Substitutions in a nanobody against a Phascolarctobacterium glycosyltransferase

The target, a family 2 glycosyltransferase sequence: MNKEPLINIIVPVYNTEKYIRKCLDSIVNQTYRNLEIILVDDGSTDSSGDICDEYAHKDARIKVIHKENGGVSSARNAALDLCTPGGGTSLPLLTVMIG

The starting binder, a 125-residue nanobody: QVQLVESGGGSVQAGGSLRLSCAASGNISSLKFMGWFRQGPGKEREGVASIMIRRGSPYYTDSVKGRFTISQDNAKNTIYLQMNSLKPEDTAMYFCAGEGYRKYSGNFFGSADYWGRGTQVTVSS

This is the structural model for those sequences.
């Protein structure tokens, strides 16, 4: 049985409380199951950060970084520093933008 | 800096009910999640149920869904685990656990920061 390769999904999050649940539901319900999902709460002031934590609580594939606001490039760089072996190999990496 | 004290354990026959309590003290404003783990004889510790304190969002492992209910009383800094329809396989030491706010967050059942001493639950057939 061939093992599915790990896909890293990076989701920068900033003040997207109205949209984030629909976005995360679509990701976690993908038929492709072998995912590492890194949510980067880029200093949100609304409930976006709490929602990120709620989803990580329910799904072991999800990890959350809470950082001071620094923009999409800063958020992506923080996620790359956290990526497990999939991020350090030639395996696929996707960035998903909300909103 | 956070203390967790469980109570409510005991012995009950299969089909019965018990309610566990976990009172938090110390720097409780720092808690994001609280929940319950259990460890049965000869088994590894496993997650049971958890709740996000600020939002009241509960989560349950599949083996207890529909039978166990986690709840909170924020005025008393206490969570509860109502255990109904108990089975002999629910026999375990039950531990209250907590997780604080931190830069890197993950699944509660893999990362709890604070632990109680445990309370024994024994379910006889």
């Amino acid at each position: 049985m061939n093992k599915e390769p790990l896909i890293n999904i990076i989701v920068p999050v900033y003040n997207t409380e109205k949209y984030i649940r629909k976005c995360l539901d679509s990701i976690v319900n993908q038929t492709y199951r072998n995912l590492e999902i890194i949510l980067v709460d880029d200093g949100s002031t609304d409930s976006s950060g709490d929602i990120c934590d709620e989803y990580a609580h329910k799904d072991a594939r999800i990890k959350v970084i809470h950082k001071e606001n620094g923009g999409v490039s800063s958020a992506r760089n923080a996620a790359l520093d956290l990526c497990t072996p999939g991020g350090g190999t030639s395996l696929p990496l996707l960035t998903v933008m909300i909103g | 800096q956070v203390q967790l004290v469980e109570s409510g354990g005991g012995s009950v026959q299969a089909g019965g009910s018990l309610r566990l309590s976990c009172a938090a003290s110390g720097n409780i404003s720092s808690l994001k999640f609280m929940g319950w783990f259990r460890q049965g004889p000869g088994k590894e510790r496993e997650g049971v149920a958890s709740i996000m304190i600020r939002r009241g969002s509960p989560y349950y492992t599949d083996s207890v869904k529909g039978r166990f209910t986690i709840s909170q009383d924020n005025a008393k800094n206490t969570i509860y685990l109502q255990m109904n329809s108990l089975k002999p396989e629910d026999t375990a030491m039950y531990f209250c656990a907590g997780e604080g706010y931190r830069k890197y967050s993950g699944n509660f059942f893999g990362s709890a920061d604070y632990w109680g001493r445990g309370t024994q639950v024994t379910v006889s057939s």

The site combined a target helix bearing D50, D53, E54, H57 and K58 with the neighboring strand from I62 to H66. Residues are numbered sequentially along each chain, without an antibody scheme, and every substitution is in the binder. All structures and binding changes were computed, not measured. Each variant was made from, and compared with, the working design, meaning the best so far.

1. The first variant combined F33L, Y59W and S105H. F33 in CDR1 lay against target D53 and H57, Y59 in CDR2 against H57 and K58, and S105 in CDR3 hydrogen-bonded to D53 and the V64 backbone. Together, the changes sharply decreased predicted affinity. The binder could not be placed reliably, so the cause remained unclear.

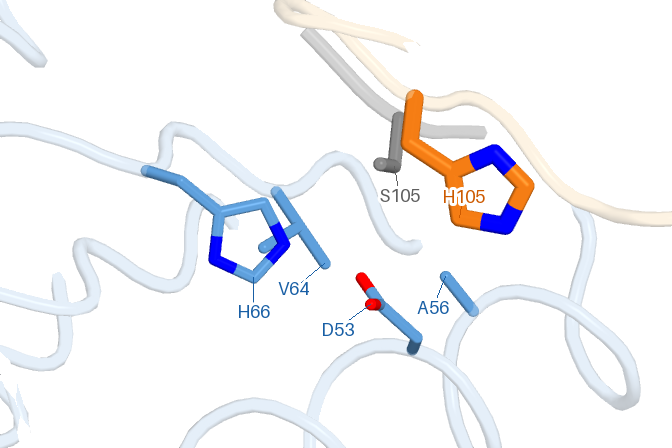
S105H near target D53, A56, V64 and H66, with the old side chain gray, the new one orange and target residues blue. Throughout, dashed lines are the polar contacts of just the one model drawn; only those that persist from model to model count as bonds in the text.

2. Next came R55L, F109W and A112V. R55 in CDR2 formed a salt bridge with target E54 but sat near the positive R21, while the two CDR3 residues made no lasting contact. Summary: a predicted improvement, which became the working design. L55 nestled against target D50, I51 and E54, W109 reached H57, and V112 stayed clear. Relieved repulsion and added packing may both have helped.

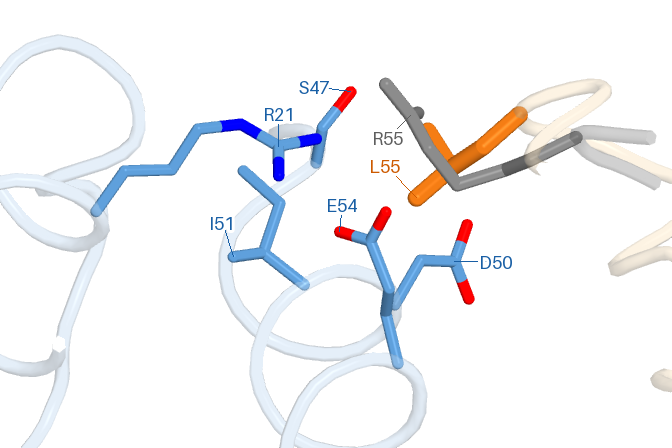
R55L beside target R21, D50, I51 and E54.

3. L55R and Y59G replaced the leucine against target D50, I51 and E54 and the tyrosine against H57 and K58. The pair was predicted to strongly disfavor binding. R55 regained its salt bridge but again approached target R21, and glycine, having no side chain, left H57 and K58 uncovered. Either could have contributed.

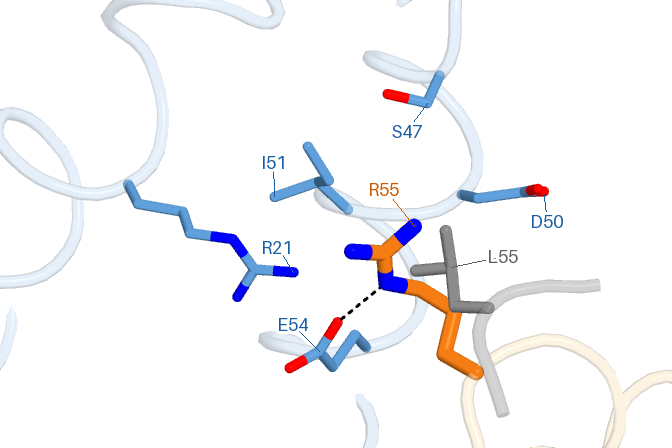
L55R beside target R21, D50, I51 and E54.

4. N107R altered a CDR3 asparagine that hydrogen-bonded to the backbone of target H57. The change decreased modelled affinity. Arginine kept that bond and reached target A60, but binder W109 lost its contact with H57. In this setting, the longer side chain may have unsettled its neighbor.

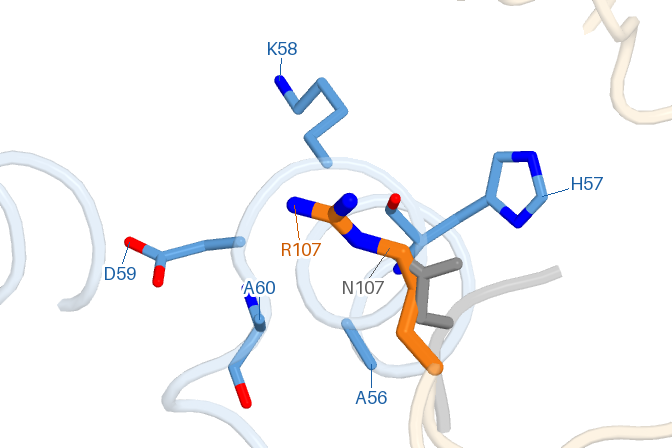
N107R near target A56, H57 and A60.

5. Y59Q exchanged the ring resting on target H57 and K58 for an amide. Summary for Y59Q: a neutral change in the prediction, so tyrosine stayed. Glutamine touched both residues, suggesting that this contact did not require an aromatic ring.

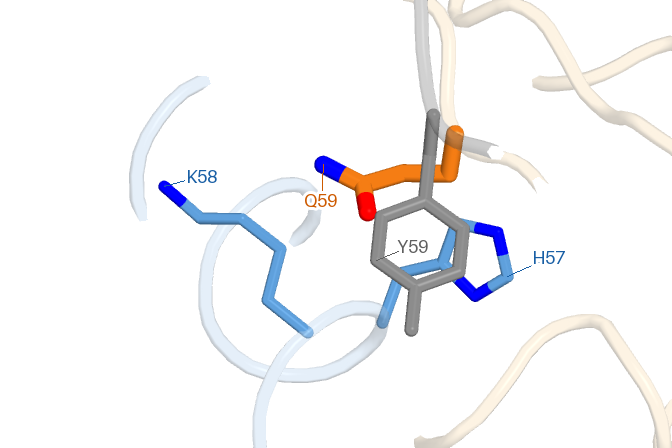
Y59Q beside target H57 and K58.

6. K103Y, N107S and W109F all fell in CDR3. K103 shared a backbone hydrogen bond with target H66, N107 bonded to the H57 backbone, and W109 leaned on H57. The set disfavored binding in the model. Y103 added contacts with target I65 and K67, and F109 still met H57, but S107 only grazed the helix and binder L55 lost target E54. The losses apparently outweighed the gains.

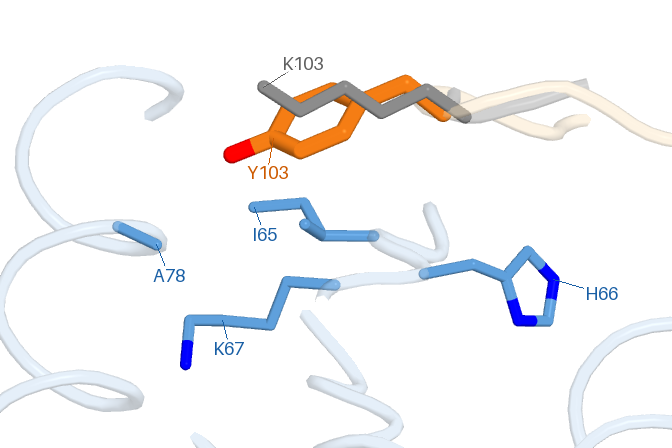
K103Y beside target I65, H66 and K67.

7. L55R was paired with K103R, changing the leucine on the target helix and the lysine whose backbone bonded to target H66. Predicted affinity fell. R103 preserved that bond, while R55 recovered the E54 salt bridge, lost I51 and faced R21. Repulsion at position 55 was a plausible cause, though it was not isolated.

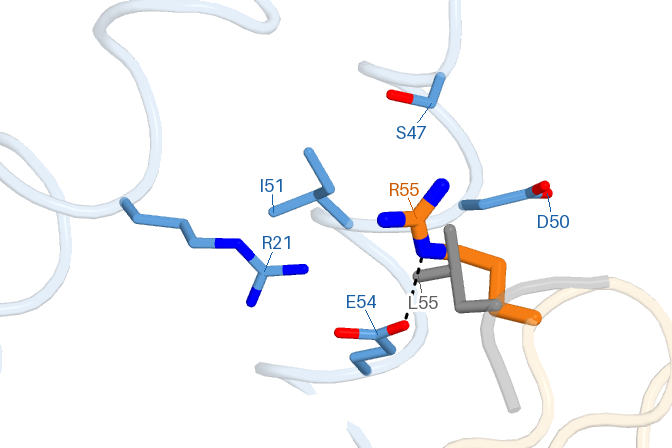
L55R among target R21, D50, I51 and E54.

8. S50N and L55I changed two CDR2 residues: a serine hydrogen-bonded to target H57, and the leucine against D50, I51 and E54. Summary for the pair: a computed setback. N50 kept its contacts, whereas I55 no longer reached target I51. Isoleucine branches closer to the backbone and may have fitted less well, but the two effects could not be separated.

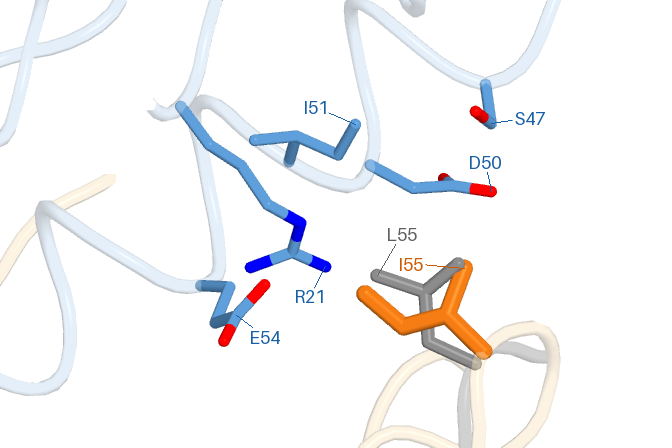
L55I near target D50, I51 and E54.

9. S105W replaced the small CDR3 residue that hydrogen-bonded to target D53 and the V64 backbone. It was predicted to disfavor binding heavily. Tryptophan touched target A56 and V64, but both hydrogen bonds disappeared. Its bulk probably held the loop away from the strand, a problem histidine might also have posed in variant 1.

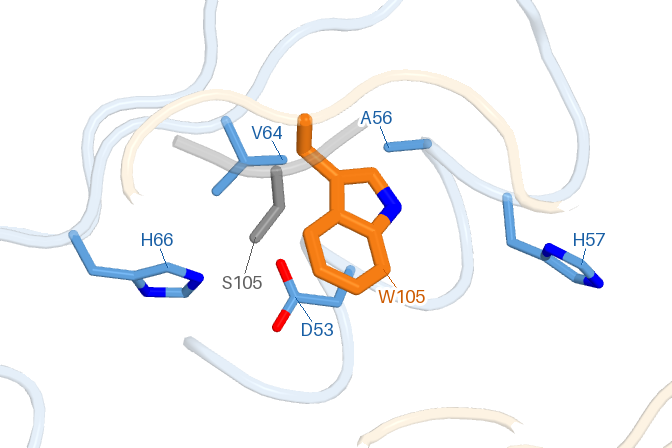
S105W among target D53, A56 and V64.

10. S50N was tried alone, at the serine that touched and hydrogen-bonded to target H57. The change lowered computed affinity. Asparagine made the same contacts, so they did not explain the drop. This substitution could therefore have accounted for some or all of the loss in variant 8.

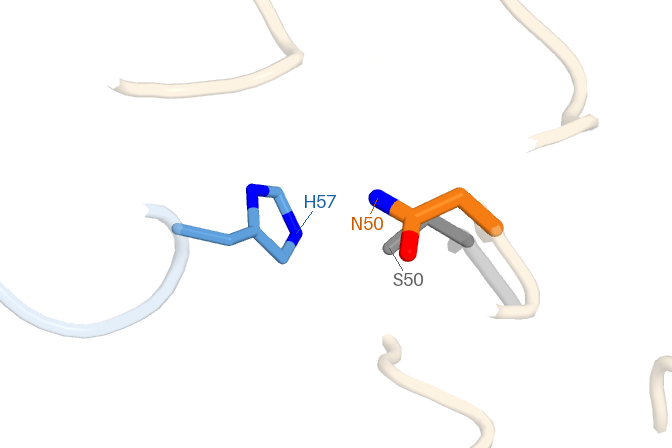
S50N beside target H57.

11. S57D and R102G came together. Binder S57 in CDR2 hydrogen-bonded to target E54, and R102 in CDR3 only brushed H66. Summary: a predicted setback. D57 formed a salt bridge with target R21, and binder Y59 gained contact with E54, but a hydrogen bond to E54 gave way to two neighboring negative charges. That repulsion, or extra loop flexibility from glycine, may have been responsible.

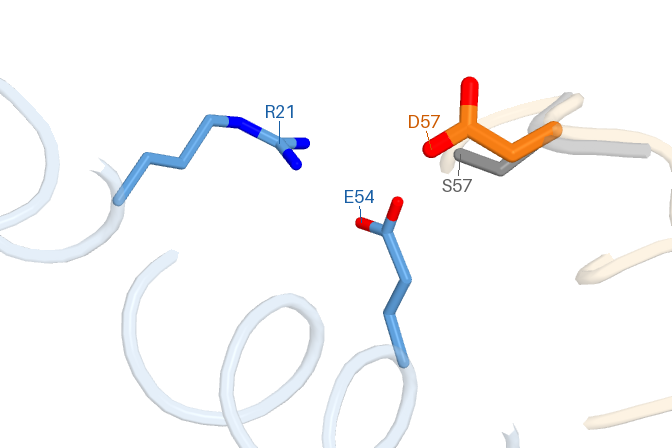
S57D near target R21 and E54.

12. Y59L put an aliphatic side chain where tyrosine met target H57 and K58. It favored binding in the model and entered the working design. Leucine touched the same two residues, so the contacts offered no clear explanation, although its compact shape may have fitted them better.

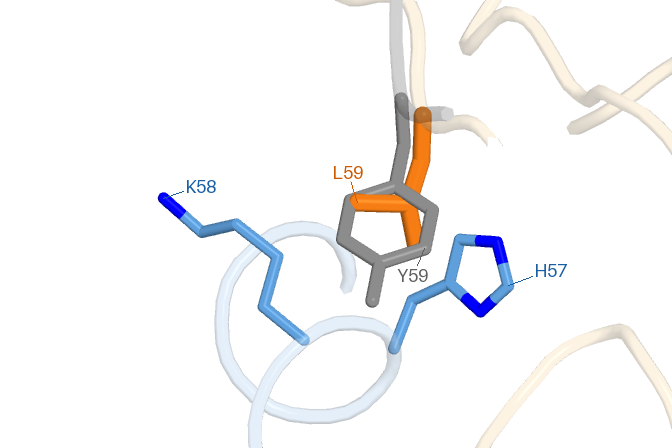
Y59L beside target H57 and K58.

13. R102S, K103A and N107R altered CDR3, where R102 skimmed target H66, K103 bonded to its backbone, and N107 now simply rested on H57. Predicted affinity dropped steeply. The H66 contacts survived, but R107 touched A60 instead of H57. Binder W109 also lost H57, and binder Y101 lost a hydrogen bond to target D50, suggesting a wider shift of the loop.

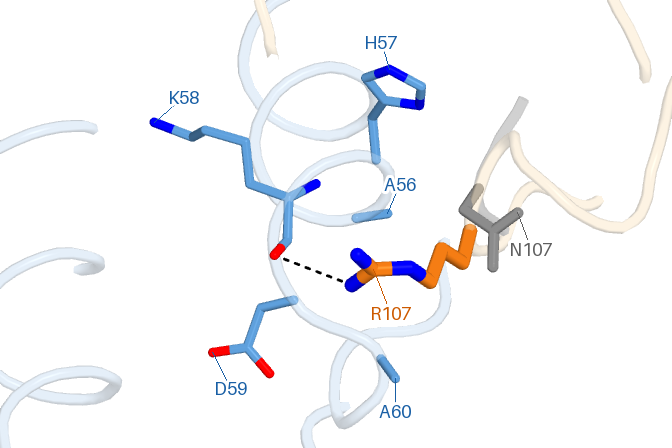
N107R near target A56, H57 and A60.

14. G100K, K103A and G110D changed two CDR3 glycines without stable target contacts and the lysine bonded to target H66. Summary: a neutral change by computation, and not retained. K100 and D110 stayed off the target, and A103 kept the bond, as expected for an interaction made through the backbone.

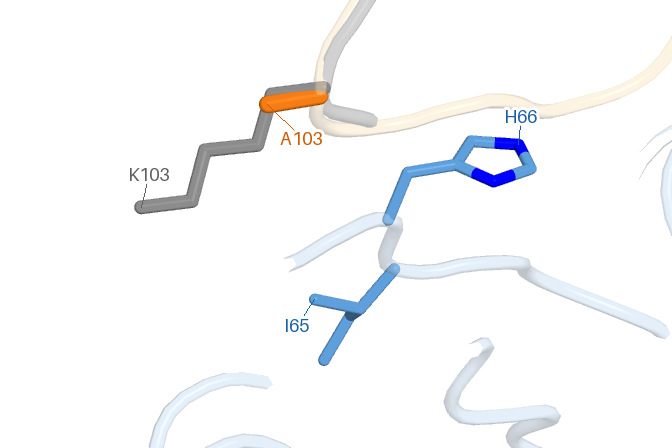
K103A beside target I65 and H66.

15. K32I, R54V and N107S were combined. Binder K32 in CDR1 and R54 in CDR2 formed salt bridges with target D53 and D50, respectively, and N107 touched H57. The set strongly disfavored modelled binding. No dependable arrangement of the complex emerged. Removing two positive charges opposite an acidic helix was a likely, but unproven, cause.

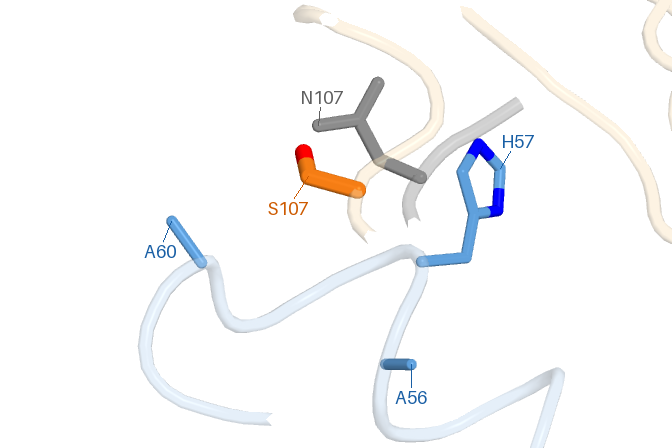
N107S near target A56, H57 and A60.

16. N107R was combined with G110D; N107 lay on target H57, and G110 had no persistent contact. The changes increased predicted affinity, and both joined the working design. R107 touched target H57 and A60, and this time binder W109 stayed on H57. D110 did not engage the target but may have steadied the loop. L59 had also arrived since variant 4, so the reason arginine fared differently remained uncertain.

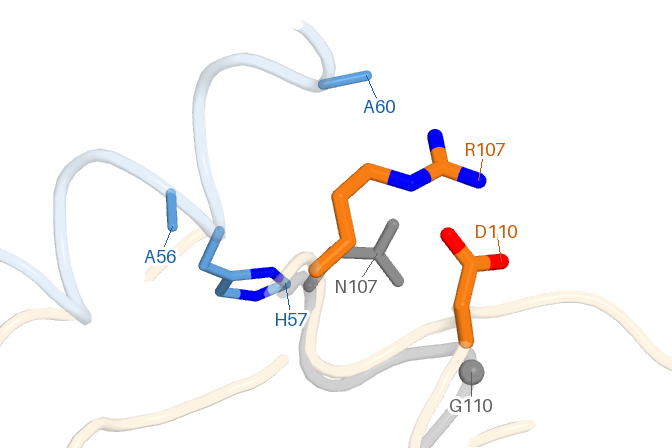
N107R and G110D, with target A56, H57 and A60.

17. F33R, K103I and W109N replaced the ring against target D53 and H57, the lysine bonded to H66, and a second ring on H57. Summary: a large predicted setback. I103 kept its bond and binder S105 gained one to H66, but R33 lost D53 and N109 left the target. Binder M52 and Y101 also lost target E54 and D50, respectively. Removing both rings probably loosened the fit around H57.

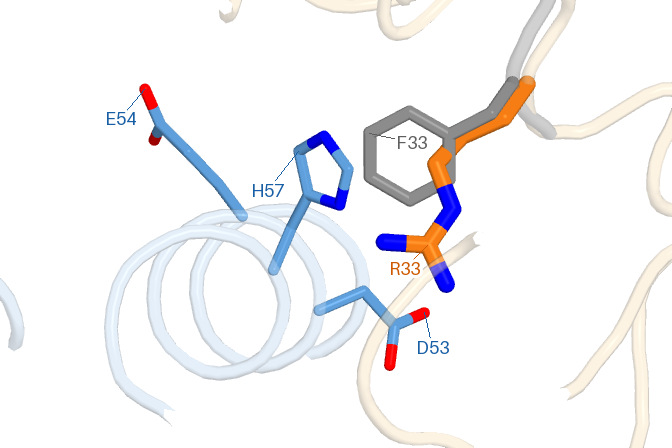
F33R near target D53, E54 and H57.

18. L59E introduced a negative charge where leucine touched target H57 and K58. Its predicted influence on binding was neutral, and leucine was kept. Glutamate maintained both contacts without forming a salt bridge to K58, consistent with a position that tolerated varied chemistry.

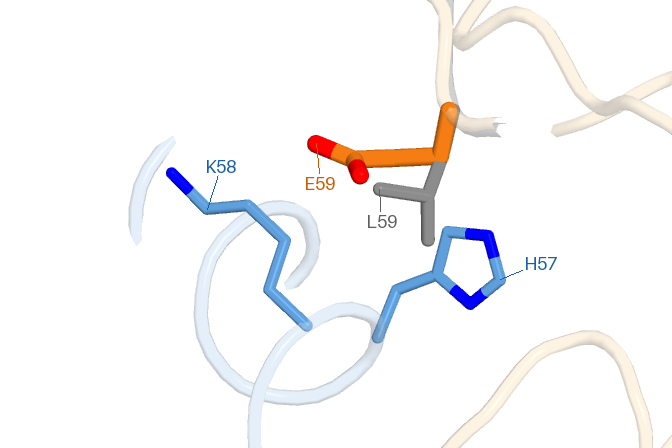
L59E beside target H57 and K58.

19. F33Y and R107L changed the ring against target D53 and H57 and the arginine against H57 and A60. Computed affinity decreased greatly. Y33 traded its packing against D53 for a hydrogen bond to that residue's backbone, L107 spread across target H57 to A60, and binder S57 settled against E54. However, binder W109 lost H57 and Y101 lost D50, so the new contacts may have come at the expense of CDR3's overall fit.

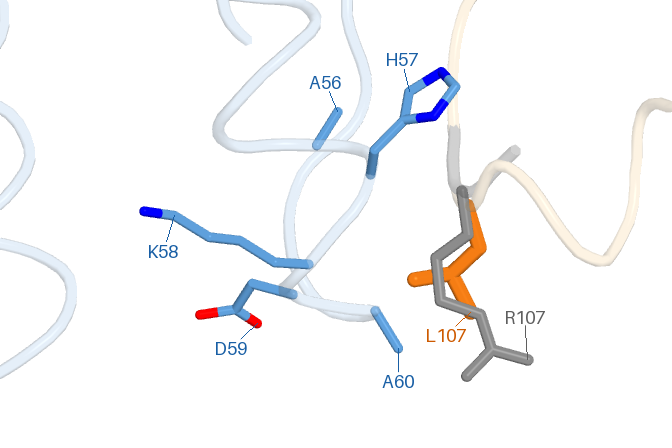
R107L beside target H57, K58, D59 and A60.

The best design was variant 16, carrying R55L, Y59L, N107R, F109W, G110D and A112V. It had a confidently modelled interface and was predicted to bind far better than the starting nanobody.

Its sequence: QVQLVESGGGSVQAGGSLRLSCAASGNISSLKFMGWFRQGPGKEREGVASIMIRLGSPLYTDSVKGRFTISQDNAKNTIYLQMNSLKPEDTAMYFCAGEGYRKYSGRFWDSVDYWGRGTQVTVSS

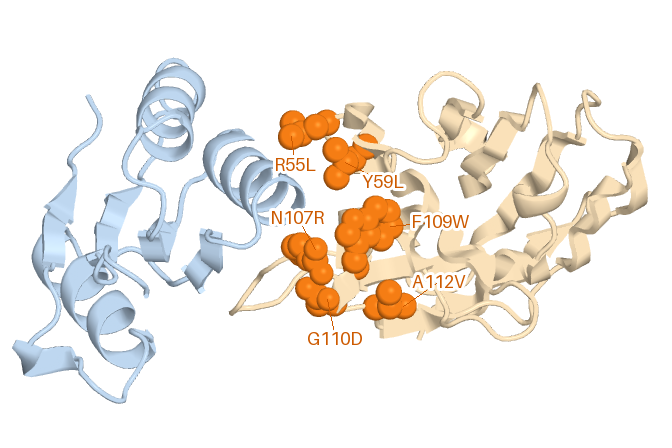
The final complex, with the target pale blue, the binder pale orange and side chains that differ from the start as orange spheres.

For this target, the predictions favored surrounding H57 with the binder's aromatic F33, F108 and W109 and a small serine at 50. The acidic helix face suited positive K32 and R54, plus hydrogen bonds from Y101, S57 and S105. Along the target strand, binder positions 103 and 105 bonded through their backbones; 103 accepted varied side chains, whereas 105 appeared to need a small polar one. Leucine was preferred at 55, near target R21, and at the more tolerant 59. Arginine at 107 was favored only in the design that also held L59 and D110.

The predictions argued against bulk at 105 and asparagine at 50. Less directly, since these came in combinations, they argued against positive charge at 55, negative charge at 57, replacing F33 and removing the salt bridges to target D50 and D53. Extra contacts were no advantage when they came with the loss of W109's hold on target H57.